Substitutions in an antibody Fv against a bacterial ABM domain-containing protein

The target was a bacterial ABM domain-containing protein: MSAKYSNVVRFMVKPGMNDAFEKAVHSGGGLHNGELHQVFIKTGDRSYCGWSFWESEEAMVAARPELIEYLDTCREYLEEISPELGVTDPVSGPVIHDISRD

The starting Fv, with each chain numbered sequentially, was: VH: EVQLVESGGGLVKPGGSLRLSCAASGFDFSKFSMHWVRQTPEKRLEWVATITGERGYTYFPDSVKGRFTISRDNAKNSLYLQMNSLRAEDTAVYYCARDPYANWLFDFIIFGVWGQGTTVTVSS VL: DIVMTQTPLSLSVTPGQPASISCKSSQRIGGKSKSRGANWYLQKPGQSPQLLIYYTSKRASGVPDRFSGSGSGTDFTLKISRVEAEDVGVYYCMQGKYFPLTFGGGTKVEIK

All structures and binding effects here were computed, and none has been tested by experiment.

1. Heavy-chain D28T/F106Y boosted predicted affinity over the starting design and became the reference. In CDR-H3, Tyr106 kept the phenylalanine's packing against target Val9 and Leu67, reached Leu71 and hydrogen-bonded to Asn7. In CDR-H1, Asp28 had only grazed target Glu84, whereas Thr28 hydrogen-bonded to it. Giving the asparagine a polar partner and removing an acid near the glutamate were both plausible gains, but this candidate could not separate them.

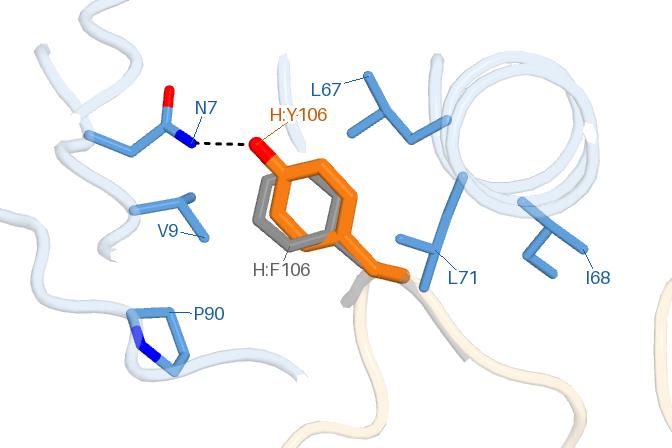
Heavy-chain F106Y, with the old side chain in gray, the new one in orange, and target residues including Asn7, Val9, Leu67 and Leu71 in blue. The close-ups each come from a single predicted structure, whose polar contacts are dashed; the text follows the consensus of the predictions, so the two can differ.

2. The heavy-chain Y101T candidate was predicted to bind less strongly than the reference. Tyr101 in CDR-H3 had rested on target loop residues Leu85 and Gly86, while threonine only brushed Glu84. Hydrogen bonds from heavy-chain Thr28 to target Glu84 and from light-chain Arg36 to the target Asp72 backbone also disappeared. The small side chain probably could not cover the loop as the large ring had.

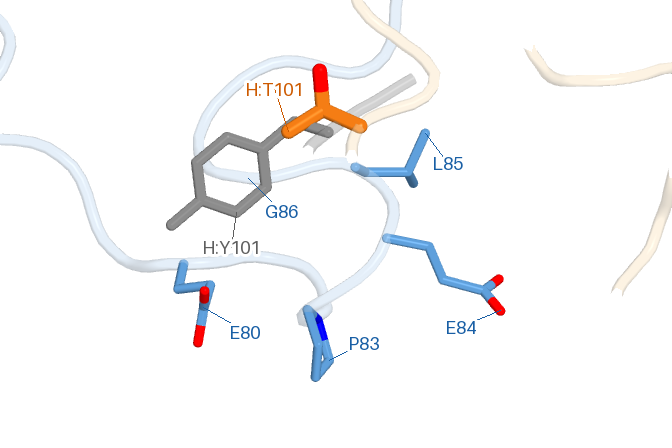
Heavy-chain Y101T beside target Pro83, Glu84, Leu85 and Gly86.

3. For light-chain Y55H, the computed result was weaker binding than the reference. Tyr55 in CDR-L2 had both packed against and hydrogen-bonded to target Arg75. Histidine held no stable contact, perhaps because its shorter reach left the arginine unengaged. Heavy-chain Thr28 also lost its bonds to target Glu84, and heavy-chain Tyr101 came away from target Leu85.

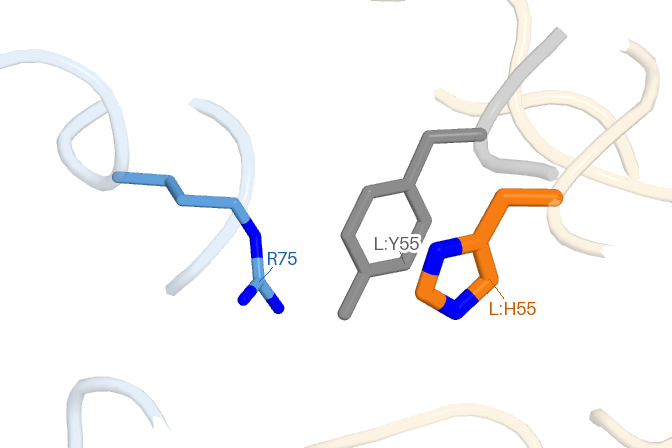
Light-chain Y55H beside target Arg75.

4. Judged against the reference, heavy-chain P100G with light-chain R36D greatly diminished predicted binding. Arg36 in CDR-L1 had formed a salt bridge and a hydrogen bond with target Asp72 while lying against Asp72 and Arg75. Aspartate instead put a negative charge near target Glu69 and Asp72. Light-chain Ser33 gained a hydrogen bond to that Asp72, but light-chain Lys34 lost its salt bridge to target Glu76. Repulsion was a likely contributor, although swapping the marginally contacting heavy-chain Pro100 for glycine may also have loosened CDR-H3.

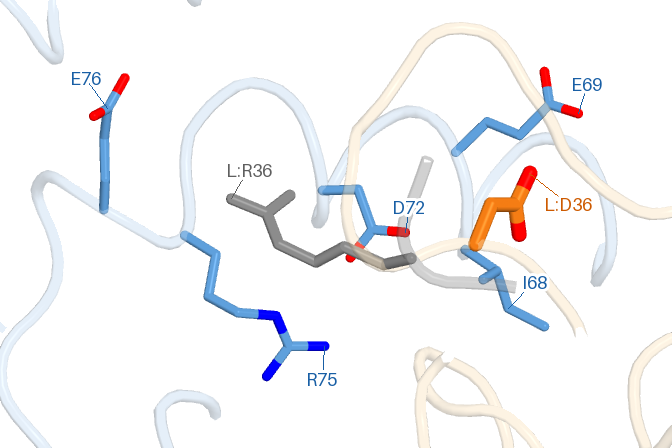
Light-chain R36D near target Glu69, Asp72, Arg75 and Glu76.

5. Light-chain K97W made modelled binding weaker than that of the reference. Lys97 in CDR-L3 had a salt bridge to target Glu69, a backbone hydrogen bond with Arg64, and packing against Pro65 and Glu69. Tryptophan lay against target Pro65 and Ile68 but made neither polar interaction, and the bridge from light-chain Lys34 to target Glu76 went too. Extra hydrophobic surface apparently did not repay those losses beside an acidic stretch of helix.

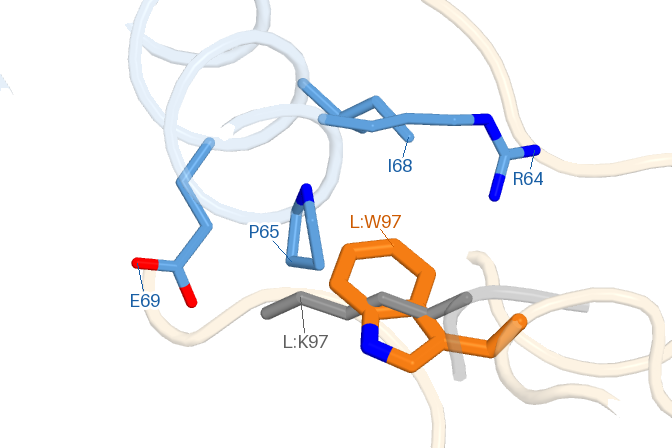
Light-chain K97W with target Arg64, Pro65, Ile68 and Glu69.

6. The light-chain R36Y candidate's predicted affinity rose above the reference, and the substitution was carried forward. Tyrosine still packed against target Asp72 and Arg75, although the salt bridge and hydrogen bond to Asp72 were gone and heavy-chain Ile109 left target Arg64. The old arginine had held its positive charge close to target Arg75. A neutral ring probably suited this mixed-charge patch by covering it without repelling either residue.

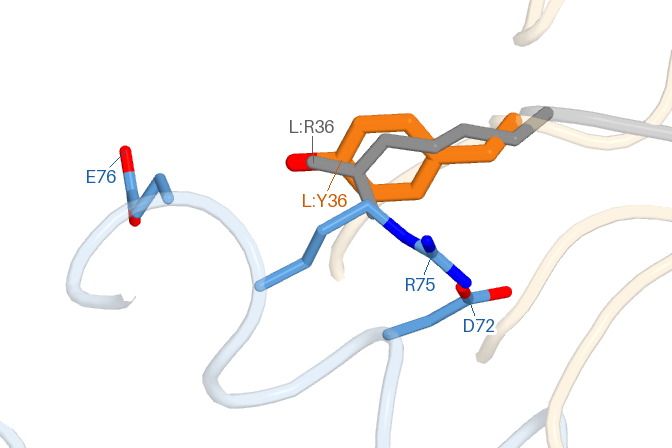
Light-chain R36Y with target Asp72, Arg75 and Glu76.

7. Light-chain Y36N/Y55K severely compromised predicted affinity relative to the new reference. Both tyrosines had lain against target Arg75, with light-chain Tyr55 also hydrogen-bonding to it. The candidate could not be placed reliably on the target, so its contacts could not explain the result. Losing both rings and adding a positive charge near the arginine was a plausible cause, with neither substitution tested alone.

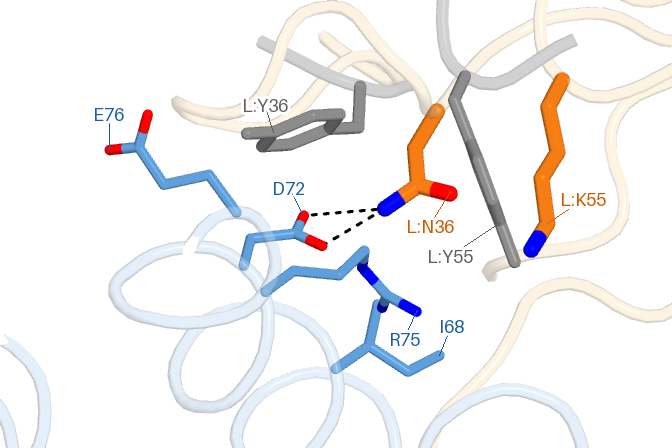
Light-chain Y36N/Y55K with target Ile68, Asp72, Arg75 and Glu76.

8. The candidate combining heavy-chain Y101H and light-chain K97L was predicted to bind far less strongly than the reference. Histidine gave up the tyrosine's packing on target Leu85 and Gly86. Leucine kept the backbone hydrogen bond with target Arg64 and the contact with Pro65, but could not pair with Glu69. Light-chain Lys34 again lost its bridge to target Glu76. Both substituted positions had tolerated earlier changes poorly, so both may have contributed.

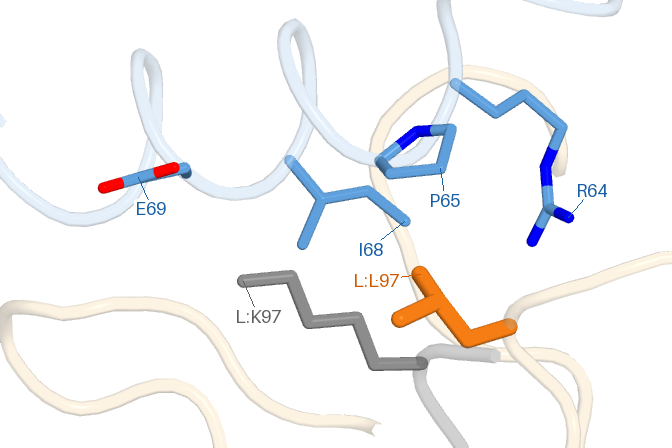
Light-chain K97L with target Arg64, Pro65, Ile68 and Glu69.

9. For light-chain R28E, computed binding was essentially unchanged, and the reference kept its arginine. This CDR-L1 residue had formed a salt bridge with target Glu69, whereas glutamate made no lasting contact. Light-chain Gly31 meanwhile picked up a backbone hydrogen bond to target Asp72. Either that compensated, or the original bridge was worth little, as is common for ion pairs exposed to water.

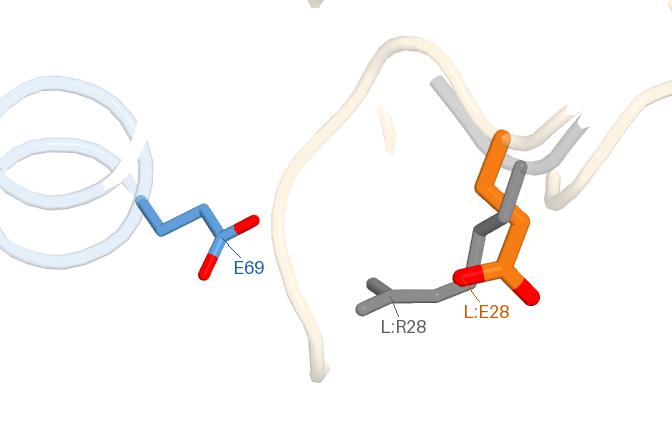
Light-chain R28E near target Glu69.

10. Compared with the reference, heavy-chain N103T/F108R conferred improved predicted binding, and both CDR-H3 substitutions were kept. Arg108 preserved the phenylalanine's packing on target Ile68 and turned a simple contact with Asp72 into a salt bridge, despite approaching target Arg75. Thr103 gave up the asparagine's hydrogen bond to target Thr88 and its packing on Pro90, while light-chain Phe99 gained contact with target Arg64. The new salt bridge offered a reasonable explanation, but the pair was never split.

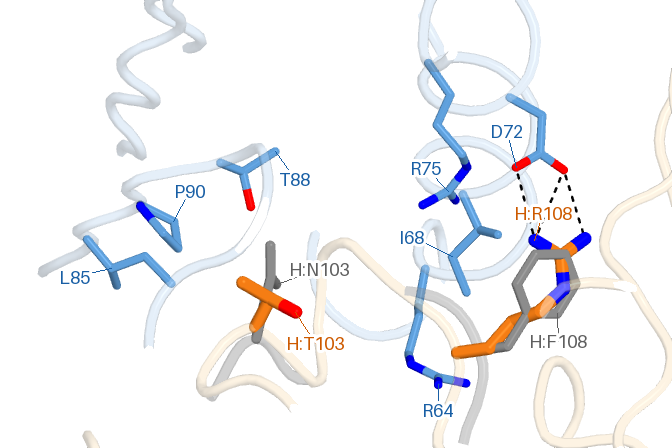
Heavy-chain N103T/F108R with target Ile68, Asp72, Arg75, Leu85, Thr88 and Pro90.

11. Heavy-chain P100K made predicted binding much stronger, and this candidate became the reference. Proline had scarcely reached target Pro83, and lysine only skimmed Pro83 and Glu84. Elsewhere, heavy-chain Thr103 settled against target Leu85 and light-chain Lys34 against target Glu76, while light-chain Phe99 left target Arg64. These small shifts did not explain so large a gain. A changed CDR-H3 backbone or longer-range attraction to the acidic target may have been involved.

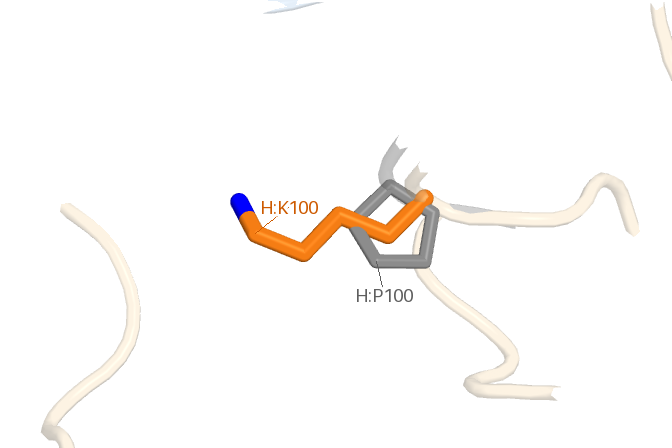
Heavy-chain P100K, with no target residue close enough to be drawn.

12. With heavy-chain Y106M and light-chain K97E, expected affinity sank below the reference. Methionine still touched target Val9 and Leu67, but lacked the tyrosine's hydrogen bonds with Asn7 and Arg75 and its packing on Leu71, Thr88 and Pro90. Glutamate kept the backbone bond with target Arg64 but lost the salt bridge to Glu69, as did light-chain Arg28. Poorer filling by methionine, the charge reversal, or both could have been responsible.

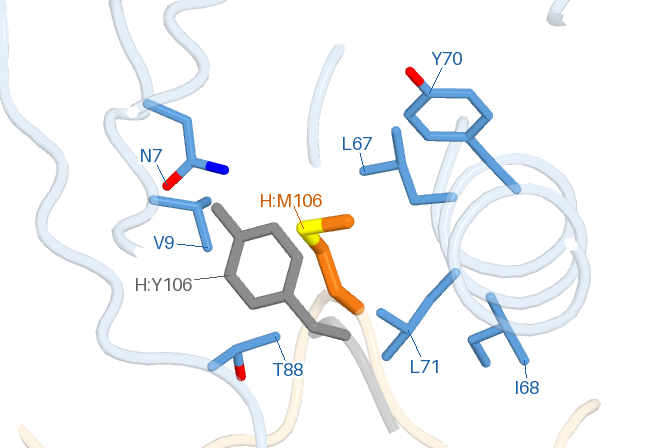
Heavy-chain Y106M among target Asn7, Val9, Leu67, Leu71 and Thr88.

13. Heavy-chain Y106F reduced predicted affinity relative to the reference. Phenylalanine packed against target Asn7, Val9, Met60, Leu67 and Pro90, but the hydrogen bond to Asn7 and the backbone hydrogen bond with Arg75 were lost. Heavy-chain Trp104 and Leu105 also slipped off target Val61 and Leu67, respectively. Since only the hydroxyl had been removed, this candidate isolated its value, which probably lay in bonding to Asn7 and helping to seat the loop.

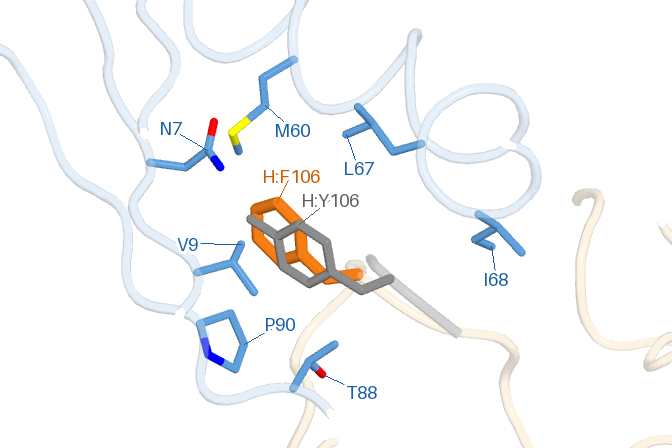
Heavy-chain Y106F among target Asn7, Val9, Met60, Leu67 and Pro90.

14. The heavy-chain R55K candidate was modelled to bind about as strongly as the reference and was not adopted. Arg55 in CDR-H2 had packed against target Glu57 and formed a salt bridge with it. Lysine kept the bridge without the packing, and light-chain Lys34 lost its packing on target Glu76. Arginine's particular shape seemed to add little here.

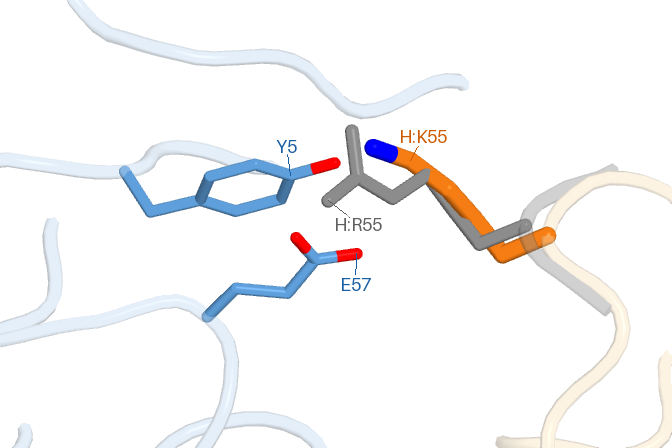
Heavy-chain R55K near target Tyr5 and Glu57.

15. For heavy-chain R55L, predicted binding was roughly level with the reference, which stayed in place. Leucine gave up the salt bridge to target Glu57 and made only glancing contact with Tyr5, Glu57, Met60 and Val61. Together with the lysine result, this suggested that even the positive charge was dispensable at this position.

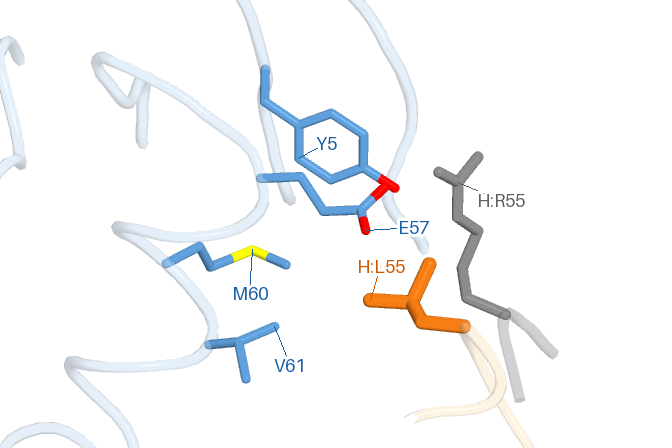
Heavy-chain R55L near target Tyr5, Glu57, Met60 and Val61.

The best design overall was candidate 11, predicted to bind far better than the start and modelled with a confident interface. It carried heavy-chain D28T/P100K/N103T/F106Y/F108R and light-chain R36Y.

Its sequence was: VH: EVQLVESGGGLVKPGGSLRLSCAASGFTFSKFSMHWVRQTPEKRLEWVATITGERGYTYFPDSVKGRFTISRDNAKNSLYLQMNSLRAEDTAVYYCARDKYATWLYDRIIFGVWGQGTTVTVSS VL: DIVMTQTPLSLSVTPGQPASISCKSSQRIGGKSKSYGANWYLQKPGQSPQLLIYYTSKRASGVPDRFSGSGSGTDFTLKISRVEAEDVGVYYCMQGKYFPLTFGGGTKVEIK

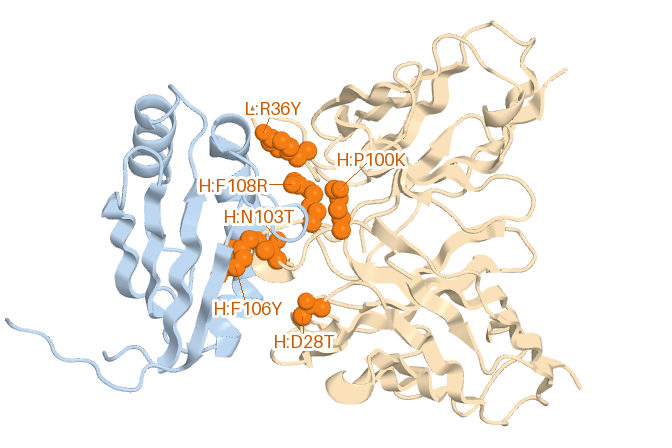
The whole final complex, with the target in pale blue, the binder in pale orange and the side chains that differ from the start as orange spheres.

The predictions favored an interface built around heavy-chain CDR-H3. Its Tyr101 covered the target loop at Leu85 and Gly86, and its Tyr106 supplied a ring for target Val9 and Leu67 plus a hydroxyl for Asn7. Heavy-chain Trp104, Leu105 and Asp107 engaged the target's helical face from Met60 to Arg75, though they were never varied. Lysine was strongly preferred over proline at heavy-chain position 100, for unclear reasons, and heavy-chain Thr103 and Arg108 were favored as a pair.

On the light chain, the predictions favored a neutral aromatic at position 36 over target Asp72 and Arg75, and lysine at 97 facing target Glu69. They also favored tyrosine at 55, although it held no steady contact in the final model. The changes to avoid were shrinking these heavy-chain and light-chain tyrosines, replacing light-chain Lys97 and, judging from paired substitutions, putting acids at light-chain 36 or 97. The salt bridges from heavy-chain Arg55 and light-chain Arg28 could each be given up at little predicted cost.